# Side-chain preferences of a minibinder against a bacterial bS18 acetyltransferase

A cysteine, set in a loop beside a lysine, marked one edge of the site on the target, a bacterial [ribosomal protein bS18]-alanine N-acetyltransferase. The rest of the site comprised largely nonpolar strands bordered by charged and aromatic residues. All structures and outcomes were computed rather than measured, with each effect on binding inferred from a model of the complex.

Target sequence: MGADGWSAEDFRSEAVKCGGIVLAAYDNDCLAGLIAGFTAADTGEILTVATAPKYRRQGVAKMLMEAFLTAVPEDVDTLALEVRQSNTAAIELYKSFGFEKAGTRKRFYRAPVEDADVMVLNRTKS

Starting binder, 84 residues: GPETFEDLYEILAREGKISLIDLYRFAGRVGGELALKILEYIFVKGLAEVKRERVGNEELRIVRWKDLKAFEEFLRDMEKKLSQ

In silico complex, binder last:
């Protein structure tokens, strides 16, 4: 589980039939974080990963990533995401799961405007 | 899907609803804190309803608000916070 000892009991999730996956982490009634994404055929996308300020650096995002990847069907070969280039912590987290930078999308983010790194995880084993 | 707050406001004014996936995609574009607040609004505070609905040939989770104006005010507060 996460580095701070989060358990399955602290975790609730909702997956939608149309390939959508939304998972939330709770500390009792307090929402600690979420991850949302979807899959289509052999590809998938992580749309957002967020943690509450008071739960940051406690392994919530890592646990959510682990749960998300477990929920992704086995026949999904690649996963992609966008991340603010300045978000070093998130980039390091994604790299720890095997995501690698594959490109850049100019001015992808707004408020403030910032380029995104496109990162891709290939799950195909040799 | 909506790419700006203005896009989102127009969708809500016109339709009063949005798919859960489109809402989270928007939140991911503007900032992860917004996604967390929206999830809290919908699931913890129970201020919106999420139901499966057929949209074209697909079943999607659709978010509808009990008080849409209150949600729009919440979004405007979040937009202001993100611009600071």
């Amino acid at each position: 589980m996460g580095a701070d000892g989060w358990s399955a009991e602290d975790f609730r999730s909702e997956a939608v039939k149309c390939g959508g996956i939304v998972l939330a982490a709770y500390d009792n009634d307090c929402l600690a974080g979420l991850i949302a994404g979807f899959t289509a055929a052999d590809t998938g996308e992580i749309l957002t990963v967020a943690t509450a300020p008071k739960y940051r650096r406690q392994g919530v995002a890592k646990m959510l990533m682990e749960a998300f990847l477990t929920a992704v069907p086995e026949d999904v070969d690649t996963l992609a995401l966008e991340v603010r280039q300045s978000n070093t912590a998130a980039i390091e987290l994604y790299k720890s799961f095997g995501f690698e930078k594959a490109g850049t999308r100019k001015r992808f983010y707004r408020a403030p405007v910032e380029d995104a790194d496109v990162m891709v995880l290939n799950r195909t084993k040799s | 899907g909506p790419e700006t707050f203005e896009d989102l406001y127009e969708i809500l004014a016109r339709e009063g609803k949005i798919s859960l996936i489109d809402l989270y995609r928007f939140a991911g574009r503007v900032g992860g804190e917004l996604a967390l607040k929206i999830l809290e609004y919908i699931f913890v505070k129970g201020l919106a309803e999420v139901k499966r609905e057929r949209v074209g040939n697909e079943e999607l989770r659709i978010v509808r608000w009990k008080d849409l104006k209150a949600f729009e005010e919440f979004l405007r507060d979040m937009e202001k916070k993100l611009s600071q």

The binder met the target mainly through helices 2 and 3, with further contacts from its strands and an N-terminal loop. Each design was made from, and compared with, the best one up to that point, termed the working design.

## The cysteine loop and the helical face

The first design combined Gly32Glu in helix 3 with Arg61Pro in strand 2 and was predicted to bind far better. Gly32 had only grazed target Thr48 and Ala50, whereas the glutamate rested on Ala50 and formed a salt bridge with Arg56. Pro61 gave up the arginine's salt bridge with target Glu14 and its contact with Val16, and lay against Cys18. Both mutations were carried forward, although their contributions could not be separated.

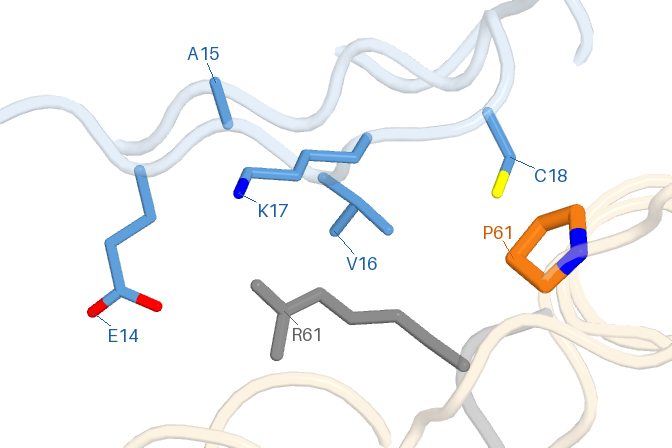
Arg61Pro, with the old side chain in gray, the new one in orange and target residues Glu14 to Cys18 in blue. Throughout, dashed lines are the polar contacts of just the one model drawn; only those that persist from model to model count as bonds in the text.

Arg25Met, in helix 2, was expected to give a far weaker binder. The arginine had paired with target Glu45 while lying against Leu47. Methionine is similarly flexible but uncharged, so loss of the salt bridge was a plausible cause. The variant could not be placed reliably on the target, however, and its contacts remained unknown.

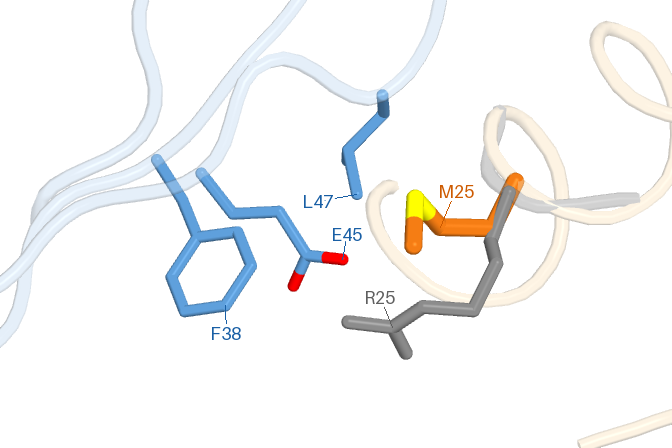
Arg25Met, laid onto the earlier design's pose, with target Phe38, Glu45 and Leu47.

With Arg52Pro in strand 1, the design was predicted to bind far better. Arg52 had held its positive charge close to target Lys17, and proline removed that charge while preserving contact with Cys18. Relief of repulsion probably helped, and a stiffer backbone may also have contributed. Pro52 entered the working design.

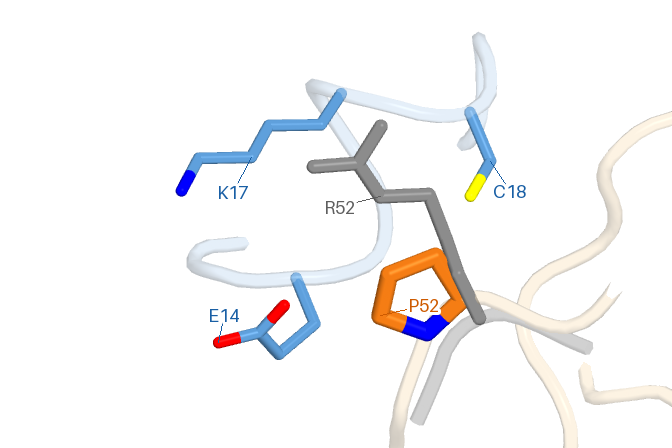
Arg52Pro beside target Glu14, Lys17 and Cys18.

Leu39His, in helix 3, was expected to yield a stronger binder. Histidine retained the leucine's packing against target Ala24, Leu31 and Leu34 and added a hydrogen bond to Tyr26, suggesting that a compact polar ring suited this partly nonpolar surface. Elsewhere, binder Leu20 reached target Val16, Tyr24 reached target Val22, and Glu32 hydrogen-bonded to the backbone of target Thr51. Binder Leu36 and Phe43 lost contact with target Leu34 and Phe11, respectively. His39 was carried forward.

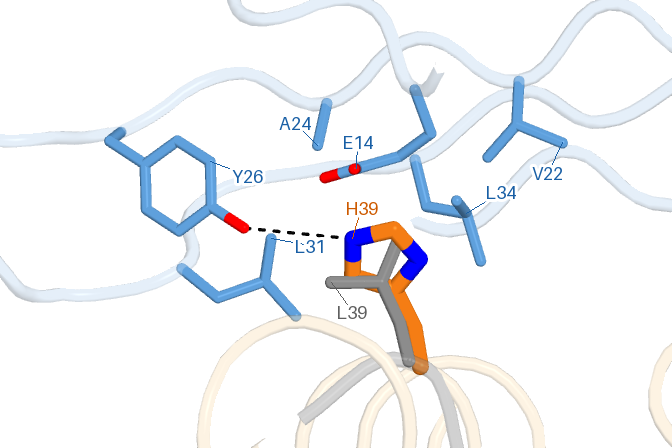
Leu39His among target Ala24, Tyr26, Leu31 and Leu34.

Predicted binding was about the same after Glu32Asp in helix 3. Although shorter by a methylene group, aspartate preserved the packing against target Ala50, the hydrogen bond to the Thr51 backbone and the salt bridge with Arg56. Either acid appeared able to reach these partners, and the working design kept Glu32.

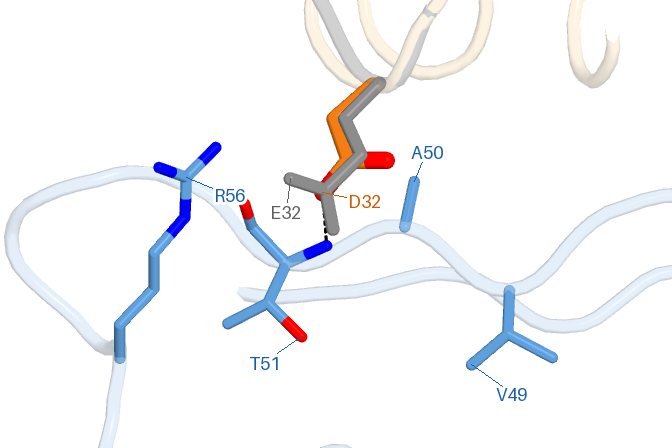
Glu32Asp with target Ala50, Thr51 and Arg56.

Arg25Val in helix 2, together with Phe43Gln in helix 3, gave a design predicted to bind far worse. Val25 still touched target Leu47 but could not pair with Glu45. Phe43 had lain against target Glu14 and Val16, whereas glutamine only brushed Phe11. Binder Leu20 and Glu59 also lost their packing, and Arg29 its hydrogen bond to the backbone of target Phe108. Because a charge pair and an aromatic contact disappeared together, this design could not apportion the loss.

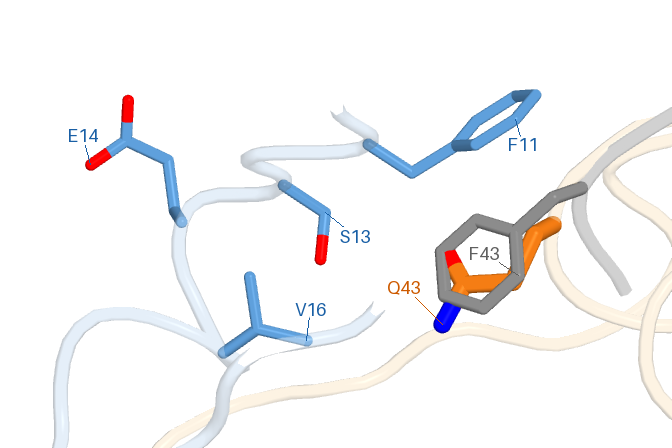
Phe43Gln near target Phe11, Glu14 and Val16.

## Strand 2 and the middle of helix 3

Glu59Asp, in strand 2, left predicted binding essentially unchanged. Glutamate had rested against target Cys18, which the shorter aspartate scarcely reached. That contact therefore seemed to contribute little, and Glu59 was retained.

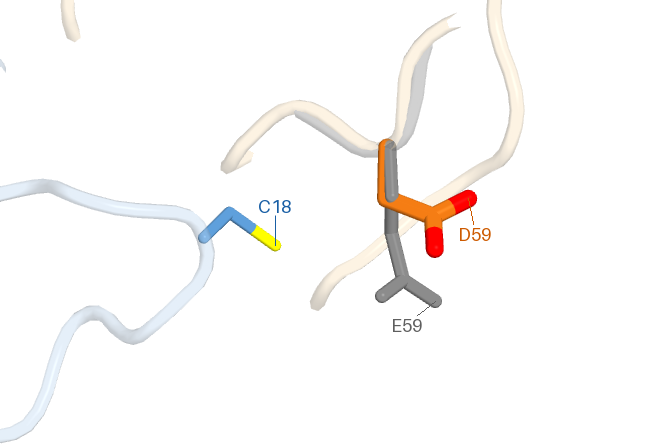
Glu59Asp next to target Cys18.

At the same position, Glu59Trp was expected to make a weaker binder. Tryptophan also made only marginal contact with target Cys18, so the contacts did not explain why it fared worse than aspartate. Loss of the negative charge or the addition of a bulky ring may have mattered.

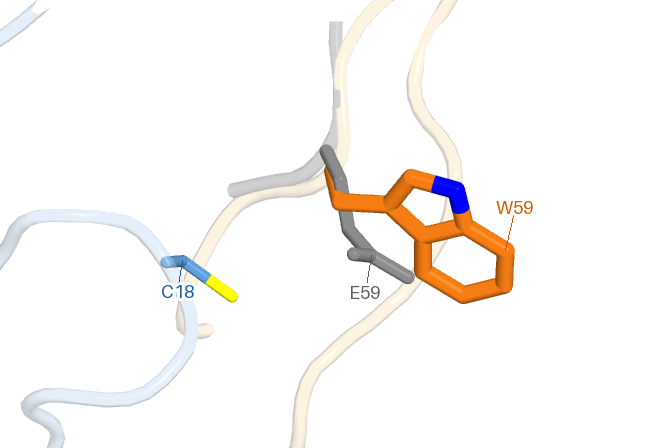
Glu59Trp next to target Cys18.

A design carrying His39Val in helix 3 and Glu59Tyr in strand 2 was predicted to bind far worse. Valine kept contact with target Leu34 but lost Ala24, Leu31 and the hydrogen bond to Tyr26, while Tyr59 merely skimmed target Cys18. Binder Glu32 also lost its bond to target Thr51, and Pro61 its contact with target Val16. Valine probably underfilled the histidine's space, although an aromatic residue at position 59 could have added to the cost.

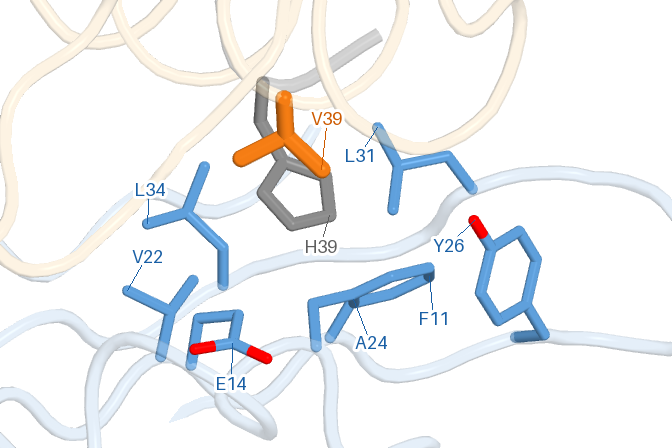
His39Val among target Ala24, Tyr26, Leu31 and Leu34.

Ala35Lys and His39Tyr, both in helix 3, were together expected to produce a far weaker binder. Where alanine had made only light contact, lysine lay against target Thr48 and Ala50 and hydrogen-bonded to Thr48 and the Val49 backbone. Tyr39 kept the histidine's partners, reached target Val22 and hydrogen-bonded to Glu14. However, binder Glu32 lost its salt bridge with target Arg56, and binder Tyr24 and Val44 parted from target Val22 and Tyr26, respectively. One or both larger side chains may have gained local contacts at the expense of the overall fit.

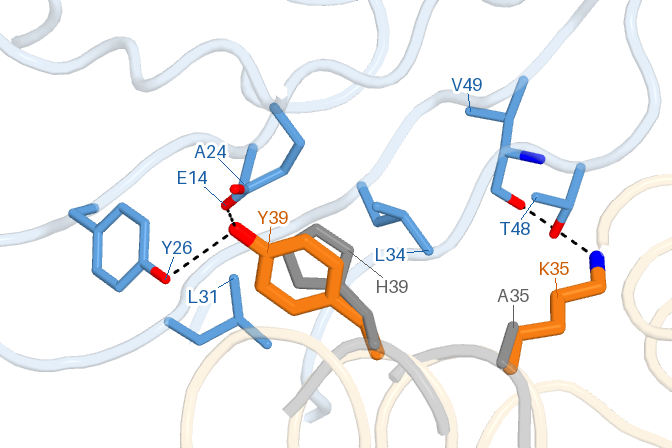
His39Tyr and Ala35Lys with target Glu14, Tyr26, Leu34, Thr48 and Val49.

## Helix 2 and the N-terminal loop

Arg29Leu, in helix 2, was predicted to bind about as well as the working design. Leucine stayed against target Phe108 and Tyr109 without the arginine's hydrogen bond to the Phe108 backbone. Binder Leu36 and Leu60 gained contacts with target Leu34 and Phe38, respectively. Nonpolar contact appeared sufficient beside this aromatic loop, but the mutation was not adopted.

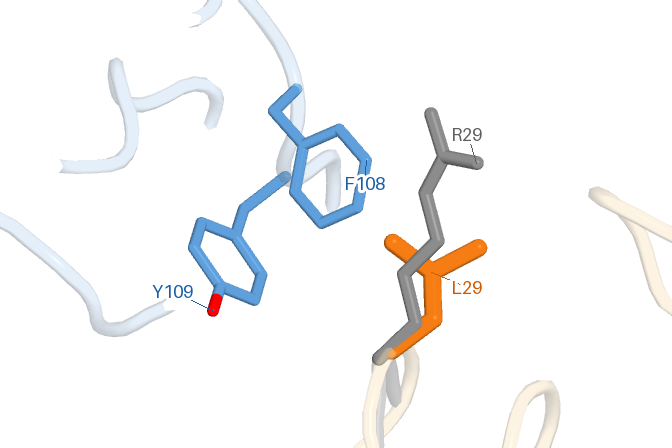
Arg29Leu beside target Phe108 and Tyr109.

No appreciable change in binding was expected from Leu20Phe, also in helix 2. The ring kept the leucine's contact with target Val16 and extended to Val22. Meanwhile, binder Tyr24 lost contact with target Val22 and Leu34, and binder Leu36 picked up the latter. Packing seemed to have been redistributed without net benefit, and Leu20 stayed.

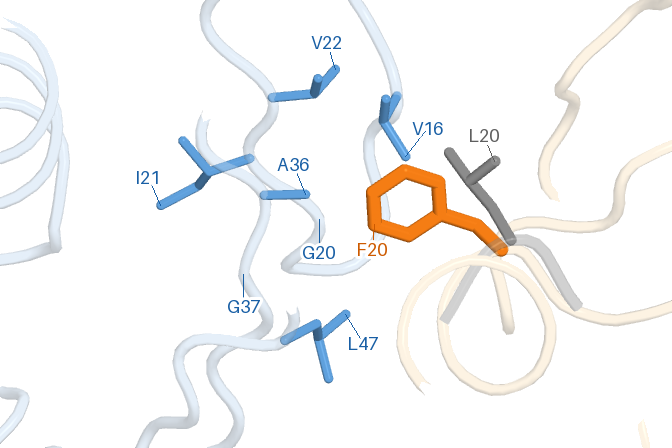
Leu20Phe with target Val16, Val22, Ala36 and Leu47.

The design with Glu3Met in the N-terminal loop was predicted to bind worse. Glutamate had only grazed target Arg110, and methionine found no consistent partner. Binder Arg29 also lost its hydrogen bond to target Phe108. Opposite charges attract without close packing, so Glu3 may have helped hold this edge of the interface.

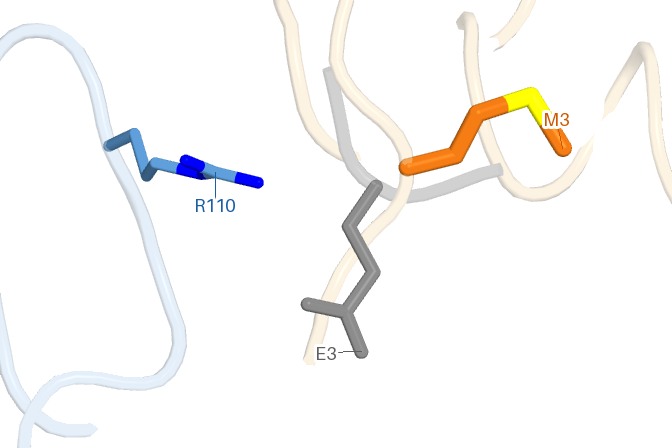
Glu3Met with target Arg110.

Gly28Lys, in helix 2, was expected to give a far weaker binder. Glycine had sat just within reach of target Leu47, Thr48 and Tyr109. Lysine formed a salt bridge with target Glu82, hydrogen-bonded to its backbone and lay against Phe108 and Tyr109, while binder Arg29 gained a backbone hydrogen bond with target Arg110. Yet binder His39 lost its bond to target Tyr26, and Tyr24 its contact with target Val22. Accommodating a long side chain here probably disturbed the seating of the helices.

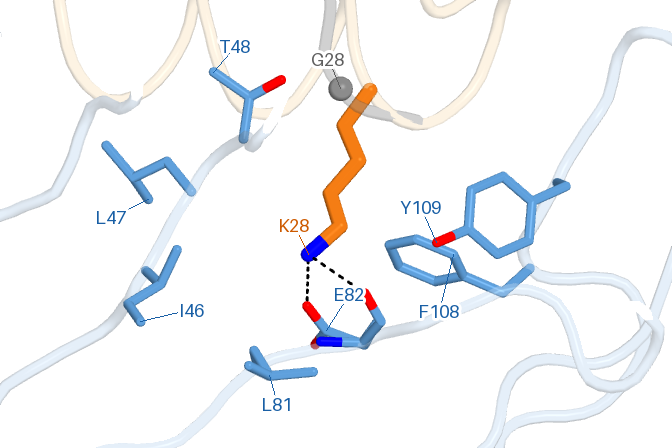
Gly28Lys among target Leu47, Thr48, Glu82, Phe108 and Tyr109.

## The helices over the target strands

With Phe43Leu in helix 3, the design was predicted to bind far worse. Phenylalanine had covered target Glu14 and Val16, whereas leucine settled against Trp6 and Phe11. Binder Leu20, Val44 and Glu59 lost their respective contacts with target Val16, Tyr26 and Cys18. Hydrophobicity alone seemed insufficient, and the broad, flat ring may have supported the surrounding packing.

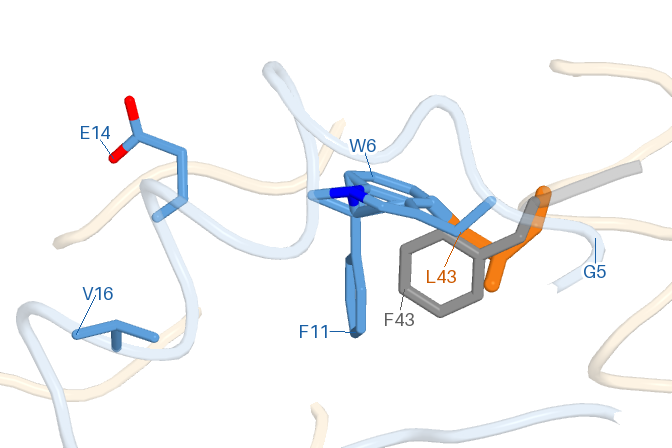
Phe43Leu with target Trp6, Phe11, Glu14 and Val16.

A weaker binder was expected from Tyr24Phe in helix 2. The ring remained against target Val22, Ala36, Leu47 and Thr48 but no longer reached Leu34. New contacts from binder Leu36 to target Leu34 and from His39 to target Glu14 did not compensate. No hydrogen bond to the target had been seen for the tyrosine hydroxyl, so it may have served to complete the fit.

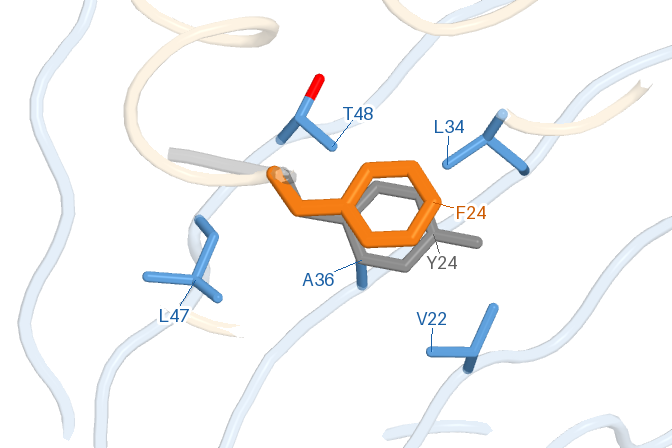
Tyr24Phe over target Val22, Leu34, Ala36, Leu47 and Thr48.

Tyr24Val, at the same position, was predicted to bind far worse than the working design. Of the target surface that tyrosine had covered, valine reached only Leu47. Binder Leu20 and Pro61 also came away from target Val16, and Ile21 from target Leu47. The graded losses with phenylalanine and valine suggested that this patch favored a side chain large enough to span it.

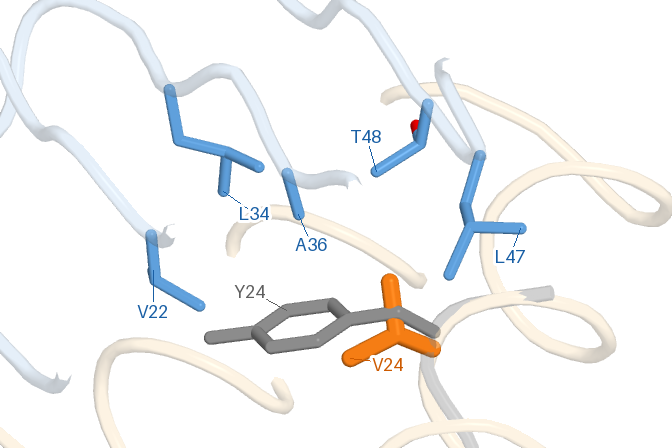
Tyr24Val over target Val22, Leu34, Ala36, Leu47 and Thr48.

Leu36Phe, in helix 3, was expected to yield a weaker binder. Phenylalanine retained target Leu31 and Ala52 but exchanged Gly33 and Ala50 for Thr51. Binder Leu20, Tyr24 and His39 lost their respective contacts with target Val16, Leu34 and Ala24. The rigid ring probably fitted among these small target residues less closely than leucine had.

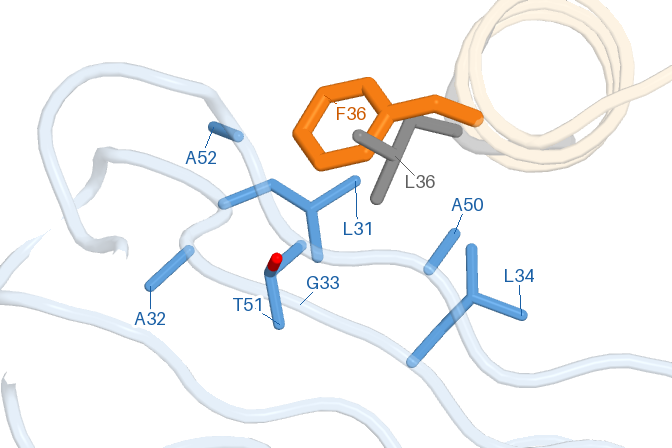
Leu36Phe among target Leu31, Gly33, Ala50, Thr51 and Ala52.

Made alone, Arg25Val in helix 2 gave a design predicted to bind far worse. Valine maintained contact with target Leu47 but lost the salt bridge with Glu45. This mutation was thus sufficient for a large loss without Phe43Gln and, together with the methionine result, pointed to the charge pair as the main contribution of Arg25.

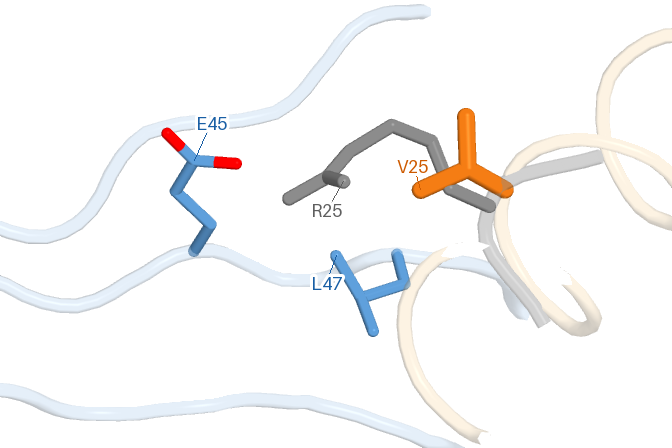
Arg25Val with target Glu45 and Leu47.

## The interface as a whole

The best design overall carried Gly32Glu, Leu39His, Arg52Pro and Arg61Pro. It was predicted to bind far better than the starting binder, and its interface was modelled with confidence.

Final binder: GPETFEDLYEILAREGKISLIDLYRFAGRVGEELALKIHEYIFVKGLAEVKPERVGNEELPIVRWKDLKAFEEFLRDMEKKLSQ

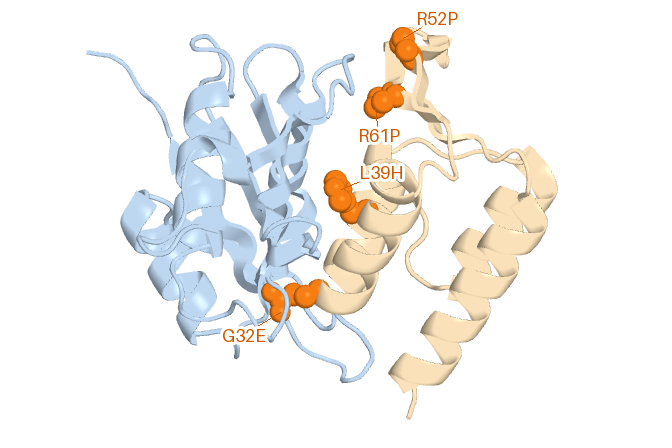
The final complex, with the target in pale blue, the binder in pale orange and side chains differing from the start as orange spheres.

On binder helix 2, the predictions favored tyrosine at position 24 to span the target strands and arginine at 25 to pair with target Glu45. On helix 3, they favored leucine at 36 against target Gly33 and Ala50, histidine at 39 to combine packing with a hydrogen bond to target Tyr26, and phenylalanine at 43 over target Glu14 and Val16. Either acid served at 32, opposite target Arg56. Beside target Lys17 and Cys18, proline was preferred to arginine at 52, whereas Pro61 was supported only jointly with Glu32. Phenylalanine at 20, leucine at 29 and aspartate at 59 were tolerated without gain.

The predictions disfavored removing the charge at binder position 25, shrinking the aromatic residues at 24 and 43, and replacing the peripheral acids at 3 and 59 with large nonpolar residues. They also disfavored lysine at 28, phenylalanine at 36 and the combination of Lys35 with Tyr39, all larger residues whose new contacts came with the loss of established ones elsewhere.